Design review of an antibody Fv against Rhizobium RepC

The target was the plasmid replication protein RepC from Rhizobium, possibly a single domain of it: MSPGVKPSKPDKPKVEPLKAFSIGVMLKACQQLADYGPGGAVGSWRDLMSAAVVVRSMLGISPSAYQDACEVMGPENAAVAVGCILERANLINSPGVYLRDLTRRAERDQFSLGPVIMALLRNNGGRLLQVV

The starting Fv, numbered sequentially along each chain, was: VH: EVQLQESGPSLVKPSQTLSLTCSVTGDSVTSSTWSWIRKFPGNKLEYMGYILRNGNTYYHPSLKSRISITRDTSKNQYYLQLNSVTTEDTATYYCARIPYDYWGQGTSVTVSS VL: DIVLTQSPATLSVTPGDSVSLSCRASQSGDMLIHWYQQKSHESPRLLIKYNSYLESGIPSRFSGSGSGTDFTLSINSVETEDFGMYFCQQLYIFPTTFGGGTKLEIK

Here is the predicted structure of the unmutated complex.
Amino acid sequence: MSPGVKPSKPDKPKVEPLKAFSIGVMLKACQQLADYGPGGAVGSWRDLMSAAVVVRSMLGISPSAYQDACEVMGPENAAVAVGCILERANLINSPGVYLRDLTRRAERDQFSLGPVIMALLRNNGGRLLQVV
Amino acid sequence: EVQLQESGPSLVKPSQTLSLTCSVTGDSVTSSTWSWIRKFPGNKLEYMGYILRNGNTYYHPSLKSRISITRDTSKNQYYLQLNSVTTEDTATYYCARIPYDYWGQGTSVTVSS
Amino acid sequence: DIVLTQSPATLSVTPGDSVSLSCRASQSGDMLIHWYQQKSHESPRLLIKYNSYLESGIPSRFSGSGSGTDFTLSINSVETEDFGMYFCQQLYIFPTTFGGGTKLEIK
Repeated sequence: MSPGVKPSKPDKPKVEPLKAFSIGVMLKACQQLADYGPGGAVGSWRDLMSAAVVVRSMLGISPSAYQDACEVMGPENAAVAVGCILERANLINSPGVYLRDLTRRAERDQFSLGPVIMALLRNNGGRLLQVV
Repeated sequence: EVQLQESGPSLVKPSQTLSLTCSVTGDSVTSSTWSWIRKFPGNKLEYMGYILRNGNTYYHPSLKSRISITRDTSKNQYYLQLNSVTTEDTATYYCARIPYDYWGQGTSVTVSS
Repeated sequence: DIVLTQSPATLSVTPGDSVSLSCRASQSGDMLIHWYQQKSHESPRLLIKYNSYLESGIPSRFSGSGSGTDFTLSINSVETEDFGMYFCQQLYIFPTTFGGGTKLEIK
């Protein structure tokens, strides 16, 4: 019942600033995003956001669900969230419903991308986080 | 260099199952996302579905009740199965790597009595 | 589904002419358009990604532009090898869809 109801927007995003992680770290966590970069690679946050739009479409996530995520957690965080969903696609039955749920949790200060990124880095041999 | 080649029957009877194979060289079927697209008489292209690197599939809503895409990593192949075909399924079938930079040569399939 | 309408259906030109092929989307948004060339008995060949990014190995006489609902593939100084079908594709809303094509033919 909670998906599809327009939630109250928070005064500010609660998701941790992604700019504390380098784009290189983000790409090691979300390795599949690189395939969808404009030049066949992702070399900037702009490229990452462009790749996320294609991946959002591939996963059947509606433009409105993605726009709501962008408004709540910011466009960089929303793009990374989509990349994380792509990496976890075998665990997620409905990517669109899942993103709306993440967005709702972010509005309530009950979601952070950091732990998701750390889990993905461990699965992908996350040596960069061990160093930092 | 990535190469894709479709193979399978050129003629299938109505109500039967169409089964096609895409053989991939130069890349692994588990390292990319792989798609089936068809072109109808009259040059209309239609996306059919794809299989992600992790094996999850996404299908065109109009086909979801009768399409299956699978793969075999040991043979480096992926497959299309389209059940209950009709003459409207007559088309040239292509395999392609997403984001659509490599395509197979295409295989013509006619559905006819 | 997003409907892509390509125009004109057929464009007859002589080598050396510069041409523009139109692709119009049935709804607005931050549309992402790929462009393909397909010659007789060949598979589609990707030319332009994401509205305007030239695919590696494609001649610079090809370019893409547009936003909103209106997108254009331009060919500056058509060469004899350029004749064939051209398709646009949107990757913005699932499922991905293709335009009906424009045939570029010799006059």

All structures and binding effects here are model predictions, and experiments might show something different.

The first candidate carried light-chain Y92H, and the predicted effect on binding was detrimental. In the starting design, this CDR-L3 tyrosine lay against target V53 and P63 while its backbone hydrogen-bonded to target R56. The histidine variant could not be placed with confidence, so there were no new contacts to compare. A smaller, more polar ring may have been a poorer cover for the valine and proline. The starting design remained the current lead.

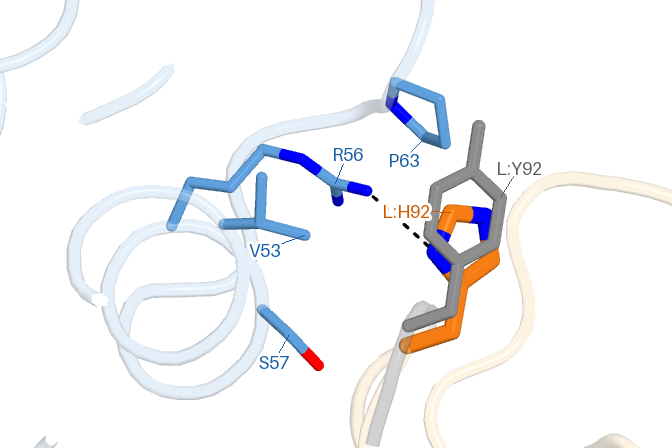
Light-chain Y92H near target V53, R56, S57 and P63, with the old side chain in gray, the new one in orange and target residues in blue. Throughout, dashed lines are the polar contacts of just the one model drawn; only those that persist from model to model count as bonds in the text.

Were the binder to take on light-chain L91Y, the predicted result would be essentially no change in binding. The CDR-L3 leucine had contributed a hydrogen bond from its backbone to target S57. The tyrosine instead rested against target V54 and M58, while light-chain L32 lost contact with V54 and light-chain Y50 stopped packing against target Y36. The larger ring appeared to gain contact at its neighbors' expense, and the change was not kept.

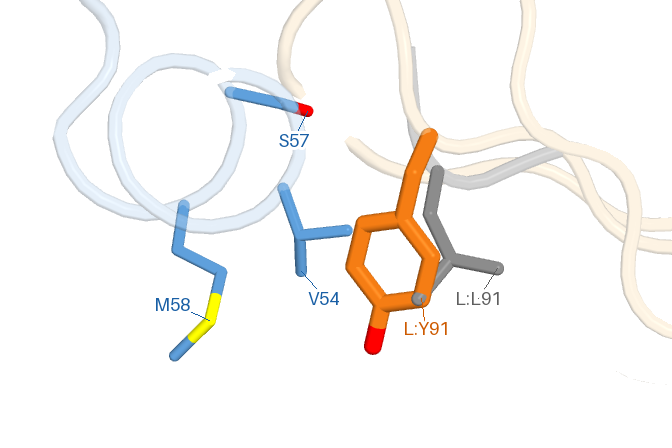
Light-chain L91Y with target V54, S57 and M58.

The heavy-chain Y50R variant's engagement with the target was predicted to fade sharply. This CDR-H2 tyrosine had both packed against target M58 and hydrogen-bonded to its backbone. No reliable pose emerged with arginine. Although arginine can donate hydrogen bonds, a flexible, charged side chain was probably a poor substitute for a rigid ring holding a hydroxyl beside a hydrophobic methionine. The tyrosine stayed.

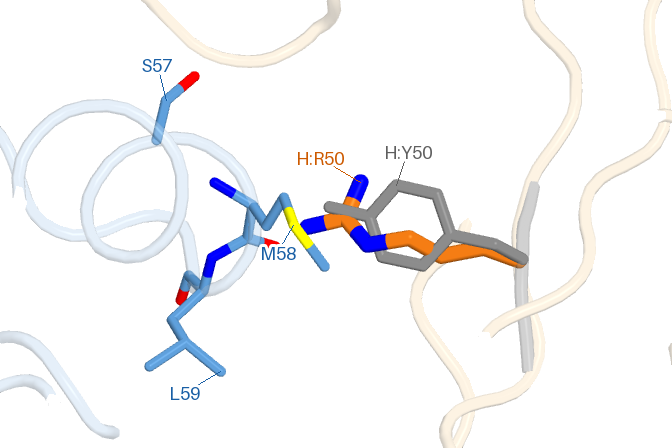
Heavy-chain Y50R, laid onto the earlier design's pose, with target S57, M58 and L59.

Carrying light-chain Y53R, the binder was expected to bind worse than the current lead. The CDR-L2 tyrosine had rested on P38 in a target loop, a familiar pairing in which an aromatic face covers a proline ring. The arginine variant's placement was too uncertain to interpret. Loss of that flat face was a plausible cause, and the change was dropped.

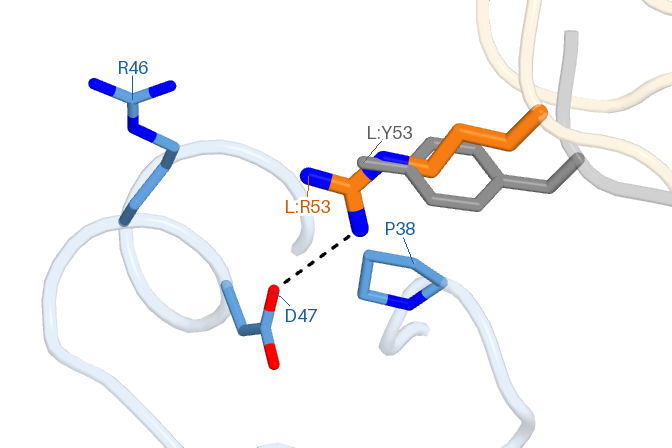
Light-chain Y53R with target P38, R46 and D47.

Light-chain L91Q gave a predicted binder about as good as the current lead. The leucine's backbone hydrogen bond to target S57 gave way to glancing contact between the glutamine and target V54, S57 and M58. As with tyrosine here, light-chain L32 came off target V54 and light-chain Y50 no longer packed against target Y36. In this background the position seemed to tolerate quite different side chains without profiting from them, so leucine was retained.

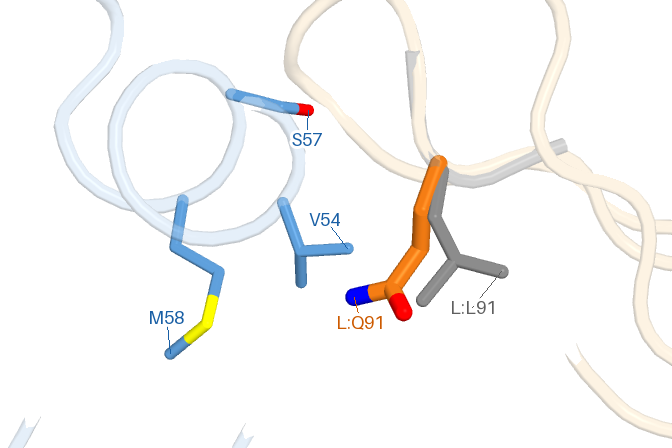
Light-chain L91Q with target V54, S57 and M58.

The predicted effect of heavy-chain I98V on binding was favorable. The CDR-H3 isoleucine had packed against target Y36 and M58, whereas valine, one carbon smaller, only grazed them. Neighboring heavy-chain P99 picked up contact with Y36, and light-chain Y50 gave up its packing on that residue. Trimming the side chain may have let the loop settle more comfortably against the target tyrosine, although the exchange of contacts did not by itself explain the gain. This candidate became the current lead.

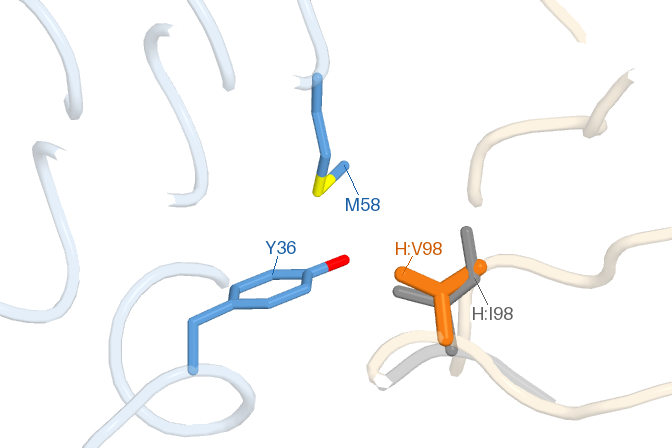
Heavy-chain I98V with target Y36 and M58.

Were this new lead to take on light-chain L91Y, the predicted result would be a loss of binding. The leucine's backbone bond to target S57 was again replaced by ring packing, this time on target V54 alone. Heavy-chain V98 gained contact with target M58, but light-chain L32 lost V54 and light-chain F94 lost its own backbone bond to S57. That further loss along CDR-L3 may explain why a previously neutral change now carried a cost, and it showed that tolerance in one background need not transfer to another. The change was set aside.

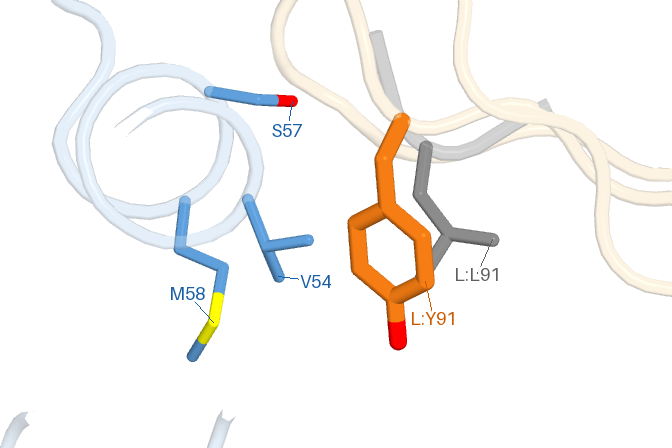
Light-chain L91Y, in the heavy-chain V98 background, with target V54, S57 and M58.

With heavy-chain Y50F, engagement with the target was predicted to weaken greatly. Phenylalanine kept the ring that had packed against target M58 but lacked the hydroxyl available to bond with the M58 backbone. The variant yielded no trustworthy pose. Still, so large a penalty for removing one oxygen suggested that the hydrogen bond was an anchor, and the current lead was unchanged.

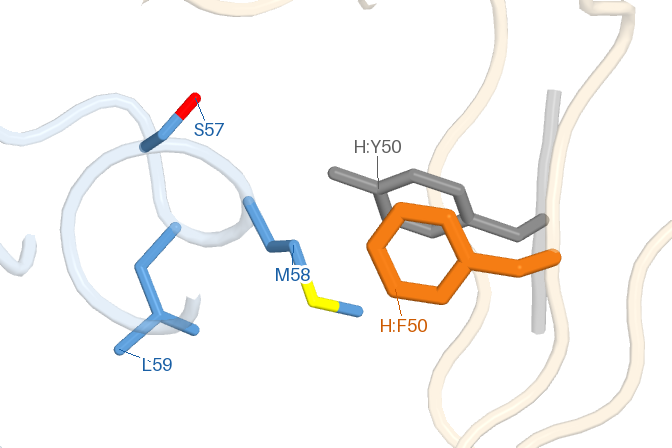
Heavy-chain Y50F with target S57, M58 and L59.

Carrying light-chain L32G, the binder was predicted to bind less well than the current lead. The CDR-L1 leucine had covered V53 and V54 on a target helix, and glycine made no consistent contact with the target. Removing the side chain presumably left those hydrophobic valines less well buried and may also have loosened the loop. Leucine was kept.

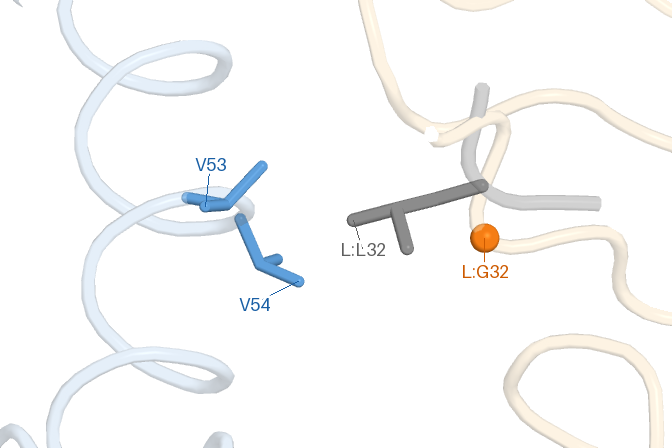
Light-chain L32G with target V53 and V54.

Light-chain Y53M made for a worse predicted binder. Methionine still packed against target P38, as the tyrosine had, but the framework residue light-chain K49 lost its hydrogen bond to the P38 backbone. Taken with the arginine result, this suggested that a long, flexible side chain could not stand in for the ring, even when it was hydrophobic and reached the proline. The change was not carried forward.

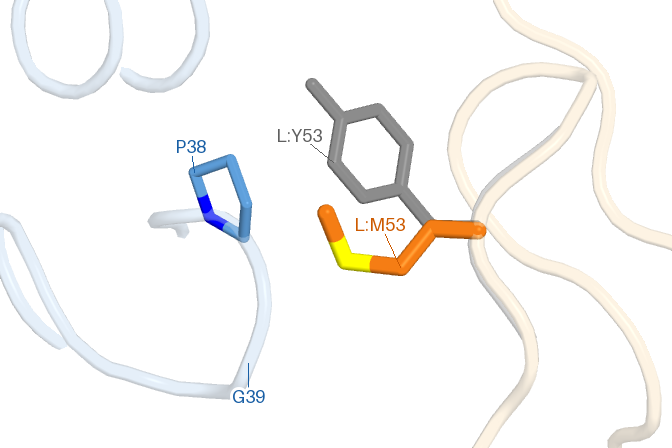
Light-chain Y53M with target P38 and G39.

The effect of heavy-chain R53F on binding was computed to be favorable. The CDR-H2 arginine had lain against target Q32 and formed a salt bridge with target D35. Phenylalanine gave up the salt bridge, kept the Q32 contact and added packing on target L86. Salt bridges near solvent often contribute little because both charges are already well hydrated, so burying a ring against leucine was plausibly the better trade. This candidate became the current lead, carrying heavy-chain I98V/R53F.

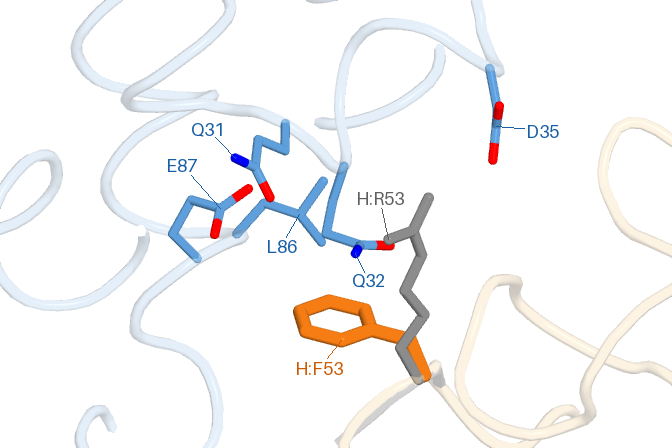
Heavy-chain R53F with target Q31, Q32, D35, L86 and E87.

Were that lead to take on heavy-chain Y50F, the predicted result would be a large loss of binding. This time the variant could be placed. The phenylalanine still packed against target M58, but the hydrogen bond to its backbone was gone, the pose shifted and light-chain L32 lost contact with target V54. Ring packing alone was apparently insufficient, which strengthened the inference that the hydroxyl helped set the orientation of the whole Fv. The tyrosine was retained.

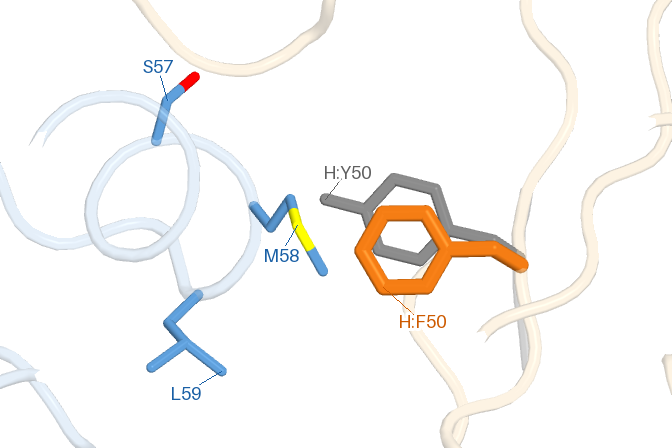
Heavy-chain Y50F, in the heavy-chain F53/V98 background, with target S57, M58 and L59.

The heavy-chain Y58R variant's modelled engagement with the target fell steeply. The CDR-H2 tyrosine had packed against target L59, whereas arginine hydrogen-bonded to the backbone of target S57 and M58. Heavy-chain V98 gained packing on target Y36 and light-chain L91 on target V54, but light-chain L32 lost V54 and light-chain L91 lost its backbone bond to S57. The new hydrogen bonds probably could not repay the cost of uncovering the target leucine, bringing a charge into the interface and disturbing the light chain. The change was rejected.

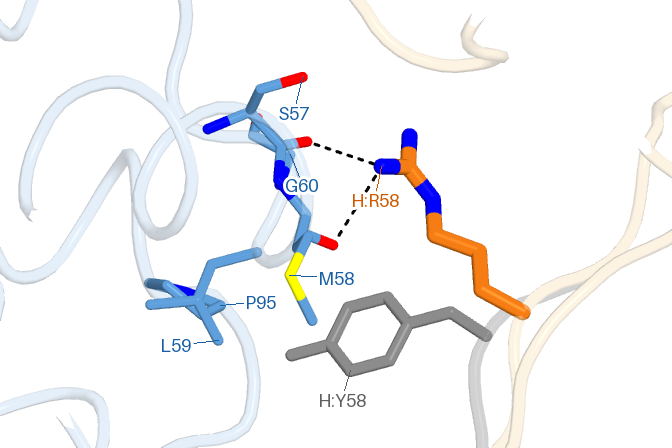
Heavy-chain Y58R with target S57, M58, L59, G60 and P95.

Carrying heavy-chain N54Q, the binder was predicted to bind better than the current lead. The CDR-H2 asparagine had only packed against target N90. Glutamine kept that contact and hydrogen-bonded to the backbone of target L86, E87 and N90, so the extra methylene apparently brought its amide within reach of the end of that helix. Heavy-chain N56 exchanged its bond to the target A89 backbone for packing on N90, and light-chain Y50 regained packing on target Y36. The change was kept.

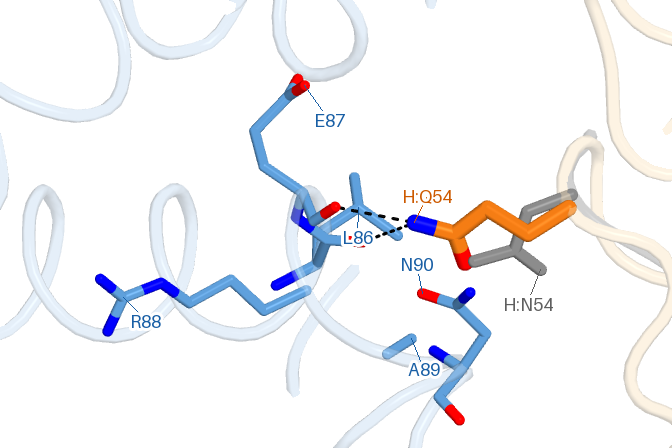
Heavy-chain N54Q with target L86, E87, R88, A89 and N90.

That candidate was the best overall, combining heavy-chain R53F/N54Q/I98V with the original light chain. It was predicted to bind far better than the starting design, with moderate confidence in the modelled interface. Its sequence was: VH: EVQLQESGPSLVKPSQTLSLTCSVTGDSVTSSTWSWIRKFPGNKLEYMGYILFQGNTYYHPSLKSRISITRDTSKNQYYLQLNSVTTEDTATYYCARVPYDYWGQGTSVTVSS VL: DIVLTQSPATLSVTPGDSVSLSCRASQSGDMLIHWYQQKSHESPRLLIKYNSYLESGIPSRFSGSGSGTDFTLSINSVETEDFGMYFCQQLYIFPTTFGGGTKLEIK

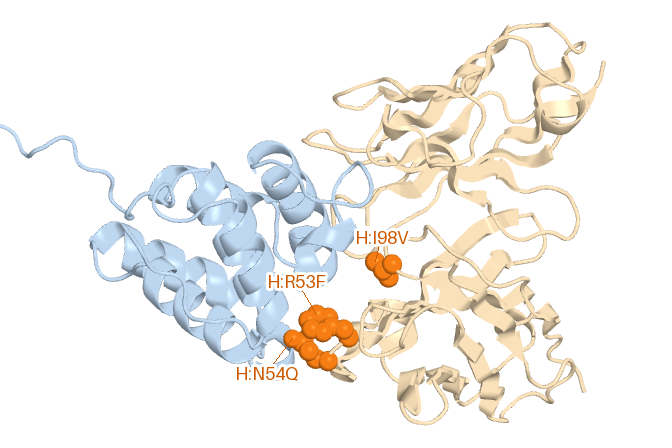
The whole final complex, with the target in pale blue, the binder in pale orange and the side chains that differ from the start as orange spheres.

For this target, the predictions favored a binder anchored on the helical stretch from V53 to L59. Heavy-chain position 50 needed tyrosine, with its ring on target M58 and its hydroxyl available to that residue's backbone, and heavy-chain Y58 was best left covering target L59. Light-chain L32 supplied hydrophobic cover for target V53 and V54, and light-chain Y92 for target V53 and P63, while the CDR-L3 backbone bonded to target R56 and S57. At the target Y36 to P38 segment, tyrosine was preferred at light-chain position 53. Light-chain Y50 also contacted that segment, although it was never varied.

The predicted gains came from an aromatic ring at heavy-chain 53 against target Q32 and L86, a longer amide at heavy-chain 54 reaching the target backbone around L86 to N90, and a slightly smaller branched side chain at heavy-chain 98. The predictions argued against replacing interface tyrosines with arginine, removing the heavy-chain Y50 hydroxyl, shrinking light-chain L32 or Y92, putting methionine at light-chain 53, or placing a bulky ring at light-chain 91 once heavy-chain V98 was present. New hydrogen bonds appeared to help when existing hydrophobic packing was preserved, and not when they came at its expense.